Engineer: The target is ATP--guanido phosphotransferase from a Clostridiaceae bacterium.

Target sequence: MSWYEEHGADQDVVISTRVRFARNIKGYKFPHLLNSEKTAELTNEVVTAVQRLDPKSFHMVELNSMNLIDKQSLAERHLISPQLINSKQNKSLLINQNEDLSVLILDEDHLRIQAIKAGFSPDQAFVQAKNLAVALESVLEIACDQEFGYLTACPTNVGTGLRISALLHVPGLEYLNQLKYMIDSLRRSGFTVRGYYGEGSSEQGQMLQISNQITLGKTDQELVNQFKTILSVFIKQEREARKHWYEREQIKLQDKIYRSKAILSNAYLIGHEEAFNCLSDVRLGRALGFEGFPDYTDILTLTYLIGVGSIQKKEGQILNSEQRDIARAKLIKKYFADFINNKDH

Starting minibinder sequence: MTLSERLERLARSAPPERRAKMERIAAKLPNGELFAAWLVNMMEMIFVGPFGLTDEERDELVDLLLELAEARTPEERARVLEENGDPELFAKLP

Here is the predicted structure of the unmutated complex.
Amino acid sequence: MSWYEEHGADQDVVISTRVRFARNIKGYKFPHLLNSEKTAELTNEVVTAVQRLDPKSFHMVELNSMNLIDKQSLAERHLISPQLINSKQNKSLLINQNEDLSVLILDEDHLRIQAIKAGFSPDQAFVQAKNLAVALESVLEIACDQEFGYLTACPTNVGTGLRISALLHVPGLEYLNQLKYMIDSLRRSGFTVRGYYGEGSSEQGQMLQISNQITLGKTDQELVNQFKTILSVFIKQEREARKHWYEREQIKLQDKIYRSKAILSNAYLIGHEEAFNCLSDVRLGRALGFEGFPDYTDILTLTYLIGVGSIQKKEGQILNSEQRDIARAKLIKKYFADFINNKDH
Amino acid sequence: MTLSERLERLARSAPPERRAKMERIAAKLPNGELFAAWLVNMMEMIFVGPFGLTDEERDELVDLLLELAEARTPEERARVLEENGDPELFAKLP
């Protein structure tokens, strides 16, 4: 069972929570300064360490040996950044069975240790990632200074190396034209805000990724607590905005949401952008308590499976645009049919 | 090539004000092997890395590194980042 098939707290607003630790190994320069021999040496050292700690849970993926479709599928599930799809430098990913725990080797730092959980789950993601980070430190010579803490490529990560982020669904704040104020407030508090598809993307699907940025001078627990406090405020504000929207424009909102559900249930062709935006409307319908709407786990699972890489991976072949639109529509209709059949169980 | 030699190479083409700051960073190199290596790696990342930094952004990062290297307590380090941090600049780094 993959992590996105599990329930989490506050799933009406928070789609997922991620915790990432950056770590570097003594005696090596930062990744972009390493030659191929040092790259191979460091990679083998990390793989050997993970195998010693847990020989059965992780499998290794070498990005340069993967075909394009498989790399696209990884990026669509947020296991690698989109920039790595076409990278010529060989980078390796160690990932567990349900994809909720991974180690990315030789990206910006030597190690990026990541846990991801459904919903607003900062404590659970933290414990899982931290336990692996501590275990790896017991068998690797991690660069940790007595005064400065963990030494990382970005100065903002020096200290704990901790990055915590959440993906939020914010249609209410967008409707009330309050999204700009939310983003400005987060940035003043030392957070970064990105769209679902990363920097430069619009807020497609009314989703935002929010991350802390500055870690120096703070403990792990201070960072987690600060993140929980800030996000709790915005979760409440989004819920209030949705209530206000529904009270003011009930018929228009119902029409928007049910039209999107009808498209997803009935289309014979659907492009990725249209499907993604329709799934955003269906997620809001679920949050508003509309009957006959799929659960958050089904919506999130579909959001990943409809991606360009993921749909071709599922079909087992390269598809042109029209073939992808056909396959996507068929997949979505199957999920809605299965959801209707299972909703009484 | 030693850490000092690497840093001196970066300093040679720098304006006098930036060179003086880099020389103060170099004076911190004997204070600890890990921290010294980190400072040099950071300077090389700033000036050689593929991050598209302007000269002003590089100077801002050098100033930040100098203040971090001189800070003595966790509270001082936090203050340095709060007073000198630039969220847009940090978004260009990993």

Analyst: Every structure and outcome here is a computed prediction, with no laboratory measurement behind it.

Engineer: What is the expected effect of the binder replacement P94A on binding?

Analyst: It is expected to enhance binding greatly. Pro94, in the binder's terminal loop, rests against the target's Glu108 and Ala153. Alanine only grazes Glu108, but the binder's Phe90 gains contact with the target's Cys154 and Pro155. Removing the rigid proline may let that aromatic ring settle more fully onto the surface. This mutant becomes the template, the design on which further replacements are made.

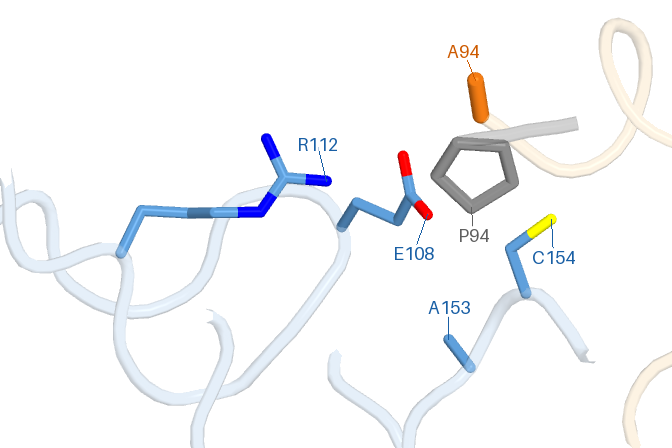
P94A near target Glu108, Arg112, Ala153 and Cys154, with the old side chain gray, the new one orange and target residues blue. Only one of the repeated predictions is pictured each time, with dashes for its possible hydrogen bonds; some don't hold up in repeat predictions, and the text doesn't count them.

Engineer: What is the predicted consequence of F35Y for binding?

Analyst: Decline. Phe35, on the binder's helix 3, lies against the target's Phe148, and tyrosine does too, so the contacts don't explain the loss. Possibly the added hydroxyl is costly to shield from water in this nonpolar spot. The template keeps Phe35.

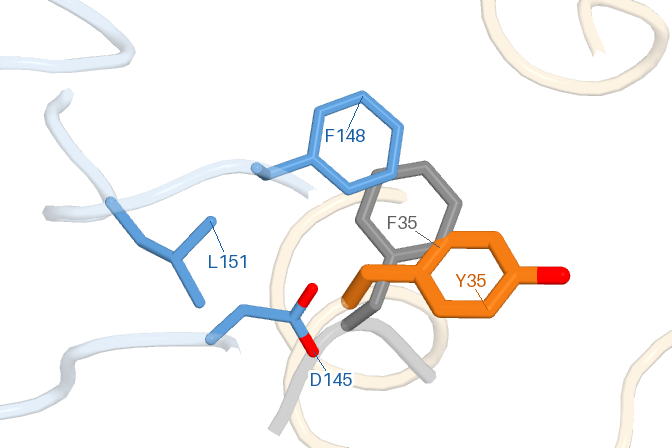
F35Y beside target Asp145, Phe148 and Leu151.

Engineer: Is W38L likely to strengthen binding?

Analyst: No, it is predicted to weaken it severely. The binder's Trp38, also on helix 3, fits against the target's Phe30, Leu151 and Val158 and hydrogen-bonds to the backbone of its Thr152. With leucine, no reliable bound arrangement emerges. A short, branched side chain may be unable to span this hydrophobic patch. Trp38 stays.

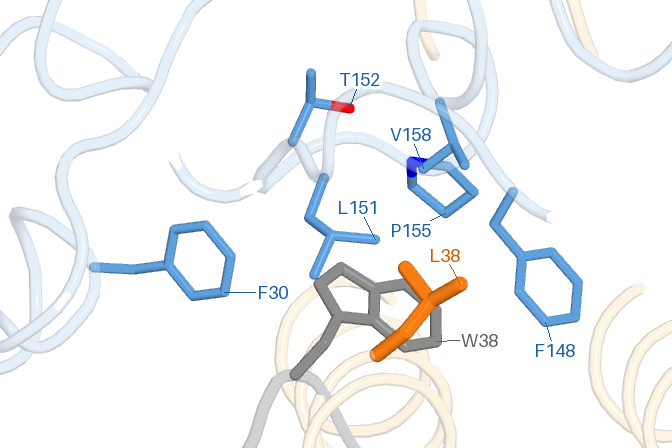
W38L among target Phe30, Phe148, Leu151, Thr152, Pro155 and Val158.

Engineer: What effect should A94T have on binding?

Analyst: It is expected to have essentially none. At the binder's tip, threonine makes fuller contact with the target's Glu108 than alanine does, without a clear benefit. That fits the idea that the earlier gain comes from removing proline more than from touching Glu108. The template keeps Ala94.

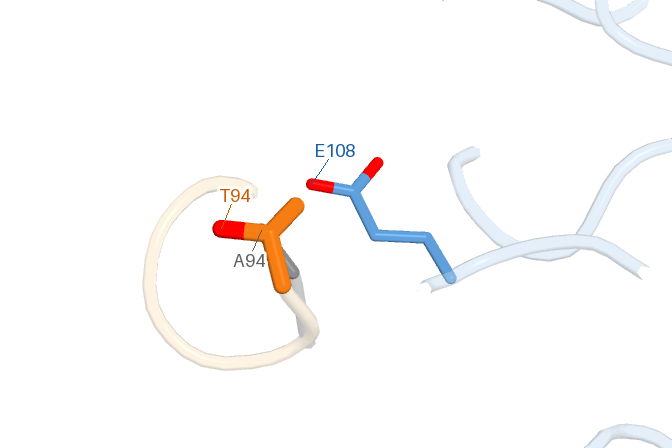
A94T next to target Glu108.

Engineer: Sum up the predicted binding consequence of E44L.

Analyst: A steep decline. Glu44, on the binder's helix 3, forms a salt bridge with the target's Lys29. Leucine has no charge to offer the lysine, and the mutant cannot be placed on the target with confidence. This suggests that an acidic group matters here, and Glu44 is retained.

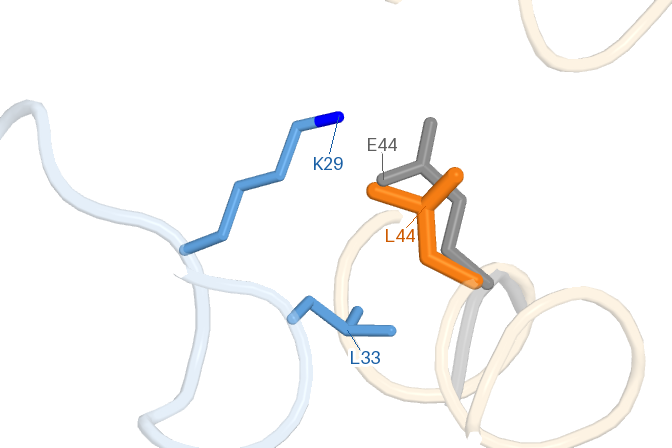
E44L laid onto the earlier design's pose, with target Lys29 and Leu33.

Engineer: Is R77A likely to make binding stronger?

Analyst: Yes, that is the prediction. Arg77, on the binder's helix 5, forms a salt bridge with the target's Glu147 and leans on its Phe148. Alanine keeps only the Phe148 contact, and the binder's Leu81 also loses touch with the target's Leu216. Those losses don't account for a gain, though a small, helix-favoring residue may sit more easily against this target loop. Ala77 joins Ala94 in the template.

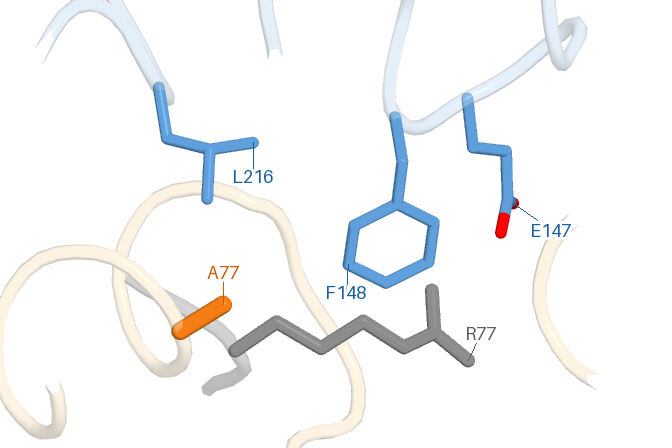
R77A with target Glu147, Phe148 and Leu216.

Engineer: How is P74S expected to affect binding?

Analyst: It is expected to enhance it. Pro74, on the binder's helix 5, sits against the target's Glu147 and Phe148. Serine instead hydrogen-bonds to both the side chain and the backbone of Glu147, with its own backbone taking part. Proline has neither a hydroxyl nor a backbone NH, so the gain plausibly comes from giving this acidic loop residue hydrogen-bond donors. Ser74 is carried into the template.

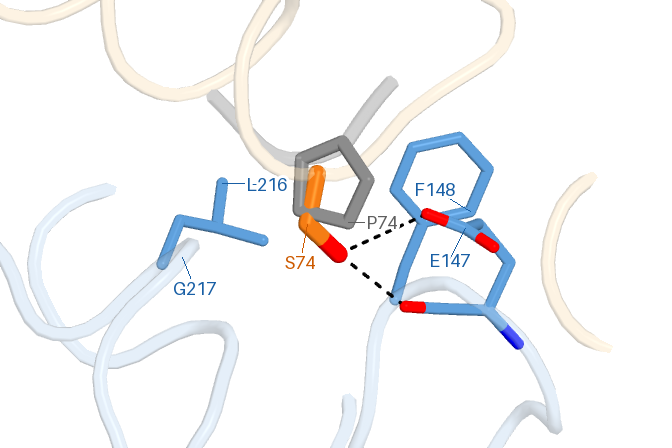
P74S with target Glu147, Phe148, Leu216 and Gly217.

Engineer: Briefly, what is the predicted consequence of F35D?

Analyst: A sharp decline. The binder's Phe35 ring meets the target's Phe148 in the template, whereas the aspartate mutant has no dependable modelled pose. A small, charged group is a poor partner for an aromatic face. Together with the tyrosine result, this suggests that position 35 is sensitive to added polarity. Phe35 remains.

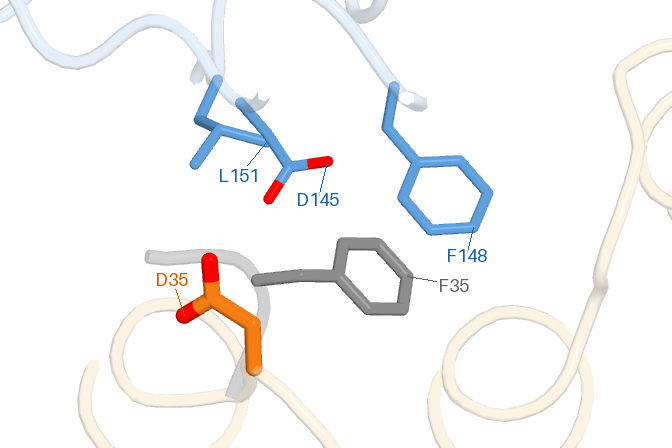
F35D laid onto the earlier design's pose, with target Asp145, Phe148 and Leu151.

Engineer: Would W38M be likely to strengthen binding?

Analyst: No, it is predicted to be about neutral. Methionine loses tryptophan's hydrogen bond to the target's Thr152 but still reaches its Phe30, Leu151 and Val158. Elsewhere, binder Leu34 shifts from target Lys26 to Leu151, and binder Met42 loses target Phe30. Binder Arg6 meets target Lys29, while binder Glu44 trades its salt bridge with that lysine for contact with target Leu33.

Since methionine is tolerated and leucine, on an earlier template, is not, hydrophobic reach seems to matter more here than the ring or its hydrogen bond. The template keeps Trp38.

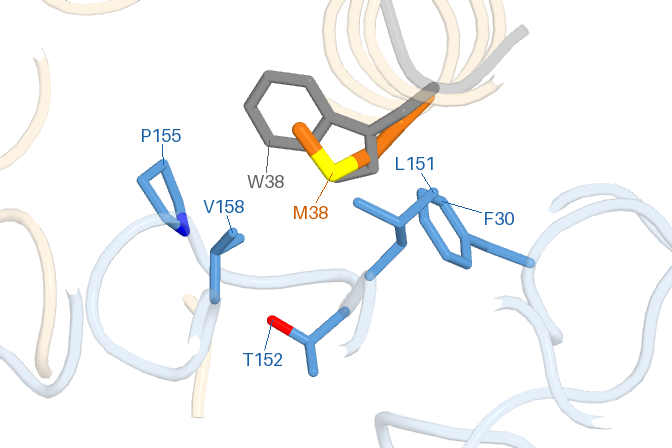
W38M among target Phe30, Leu151, Thr152, Pro155 and Val158.

Engineer: What is the expected effect of E44G?

Analyst: It is expected to diminish binding greatly. The salt bridge to the target's Lys29 disappears, and glycine only brushes its Leu33. Farther off, the side chain of the binder's Ser74 loses its hydrogen bonds to the target's Glu147. As with leucine, the missing charge is a likely cause, and glycine may also loosen helix 3. Glu44 stays.

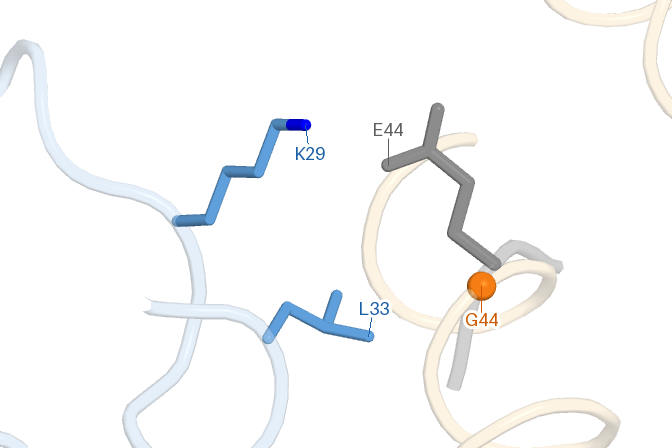
E44G beside target Lys29 and Leu33.

Engineer: Describe the predicted result of M42D.

Analyst: A large decline. Met42, on the binder's helix 3, nestles against the target's Phe30, Ala153 and Pro155, all nonpolar. With aspartate there is no trustworthy picture of the complex. Burying a carboxylate there would probably strip it of water without supplying a partner. The template keeps Met42.

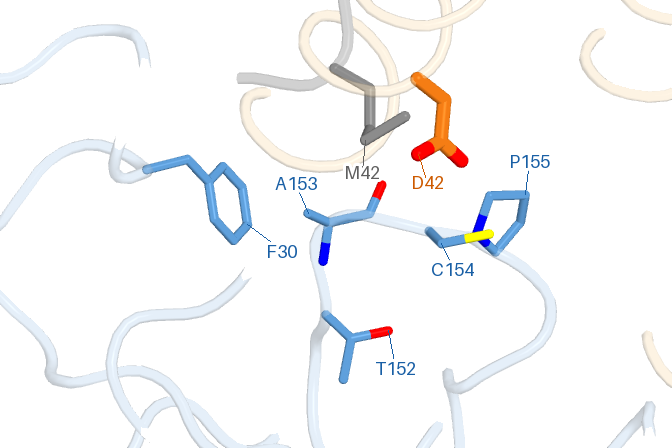
M42D with target Phe30, Thr152, Ala153, Cys154 and Pro155.

Engineer: Is M45Q likely to tighten binding?

Analyst: No, predicted binding is about the same. The binder's Met45, a turn farther along helix 3, touches the target's Phe30, Leu33 and Ala153. Glutamine keeps Phe30, meets His32 in place of Leu33, and hydrogen-bonds to the backbone of Ala153. The new polar contact may offset the lost nonpolar packing. The replacement is not carried forward.

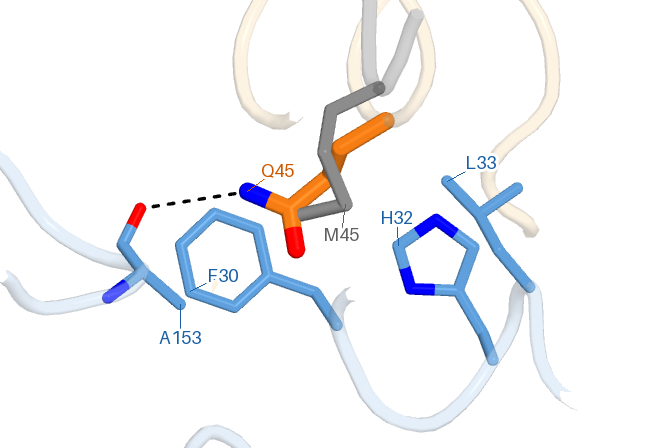
M45Q with target Phe30, His32, Leu33 and Ala153.

Engineer: What should M45L do to binding?

Analyst: It is expected to make little difference. Leucine preserves methionine's contacts with the target's Phe30 and Leu33 and gives up Ala153. Position 45 appears forgiving among uncharged side chains of similar size, all of which reach Phe30. Met45 stays in the template.

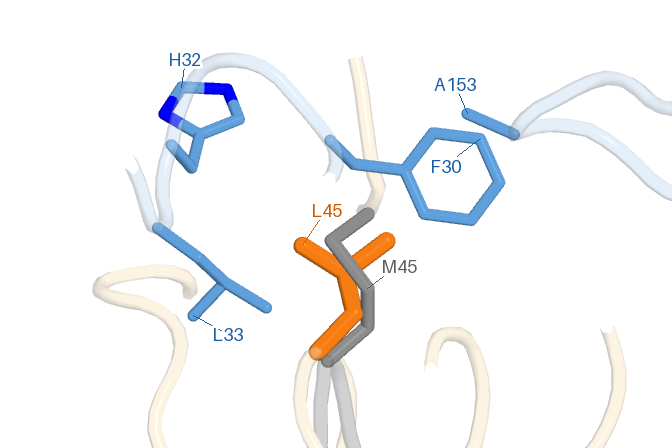
M45L with target Phe30, His32, Leu33 and Ala153.

Engineer: In short, what is the predicted binding consequence of E44D?

Analyst: None to speak of. The shorter aspartate only skims the target's Lys29 and Leu33 and no longer forms glutamate's salt bridge. Given the large losses with leucine and glycine, a negative charge nearby may be enough, perhaps because it eases repulsion between Lys29 and the binder's Arg6. W38M likewise loses the bridge but keeps the charge, at no clear cost. The template retains Glu44.

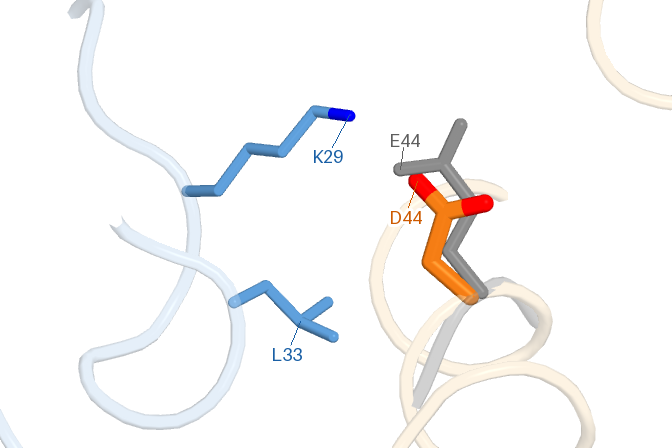
E44D beside target Lys29 and Leu33.

Engineer: Which design comes out best overall?

Analyst: The template carrying P94A, R77A and P74S. It is predicted to bind far better than the starting design, and its interface is modelled with confidence.

Final sequence: MTLSERLERLARSAPPERRAKMERIAAKLPNGELFAAWLVNMMEMIFVGPFGLTDEERDELVDLLLELAEARTSEEAARVLEENGDPELFAKLA

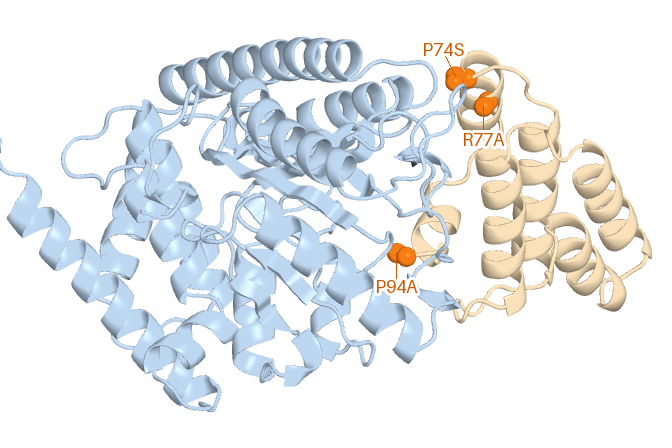
The whole final complex, with the target pale blue, the binder pale orange and the side chains changed by P74S, R77A and P94A as orange spheres.

Engineer: What does this target want from a binder?

Analyst: The predictions favor a nonpolar face on binder helix 3. That means Phe35 against target Phe148, a far-reaching tryptophan or methionine at 38 across target Phe30, Leu151 and Val158, and Met42 against target Phe30, Ala153 and Pro155. Beside that face, they favor glutamate or aspartate at binder position 44, near target Lys29, while 45 accepts methionine, leucine or glutamine.

On binder helix 5, they favor serine at 74 to donate hydrogen bonds to target Glu147, and a small alanine over arginine at 77. At binder position 94, alanine or threonine serves, possibly by letting Phe90 settle onto target Cys154 and Pro155.

In the binder, they argue against added polarity at 35, leucine at 38, aspartate at 42, loss of the negative charge at 44, and proline at 74 or 94.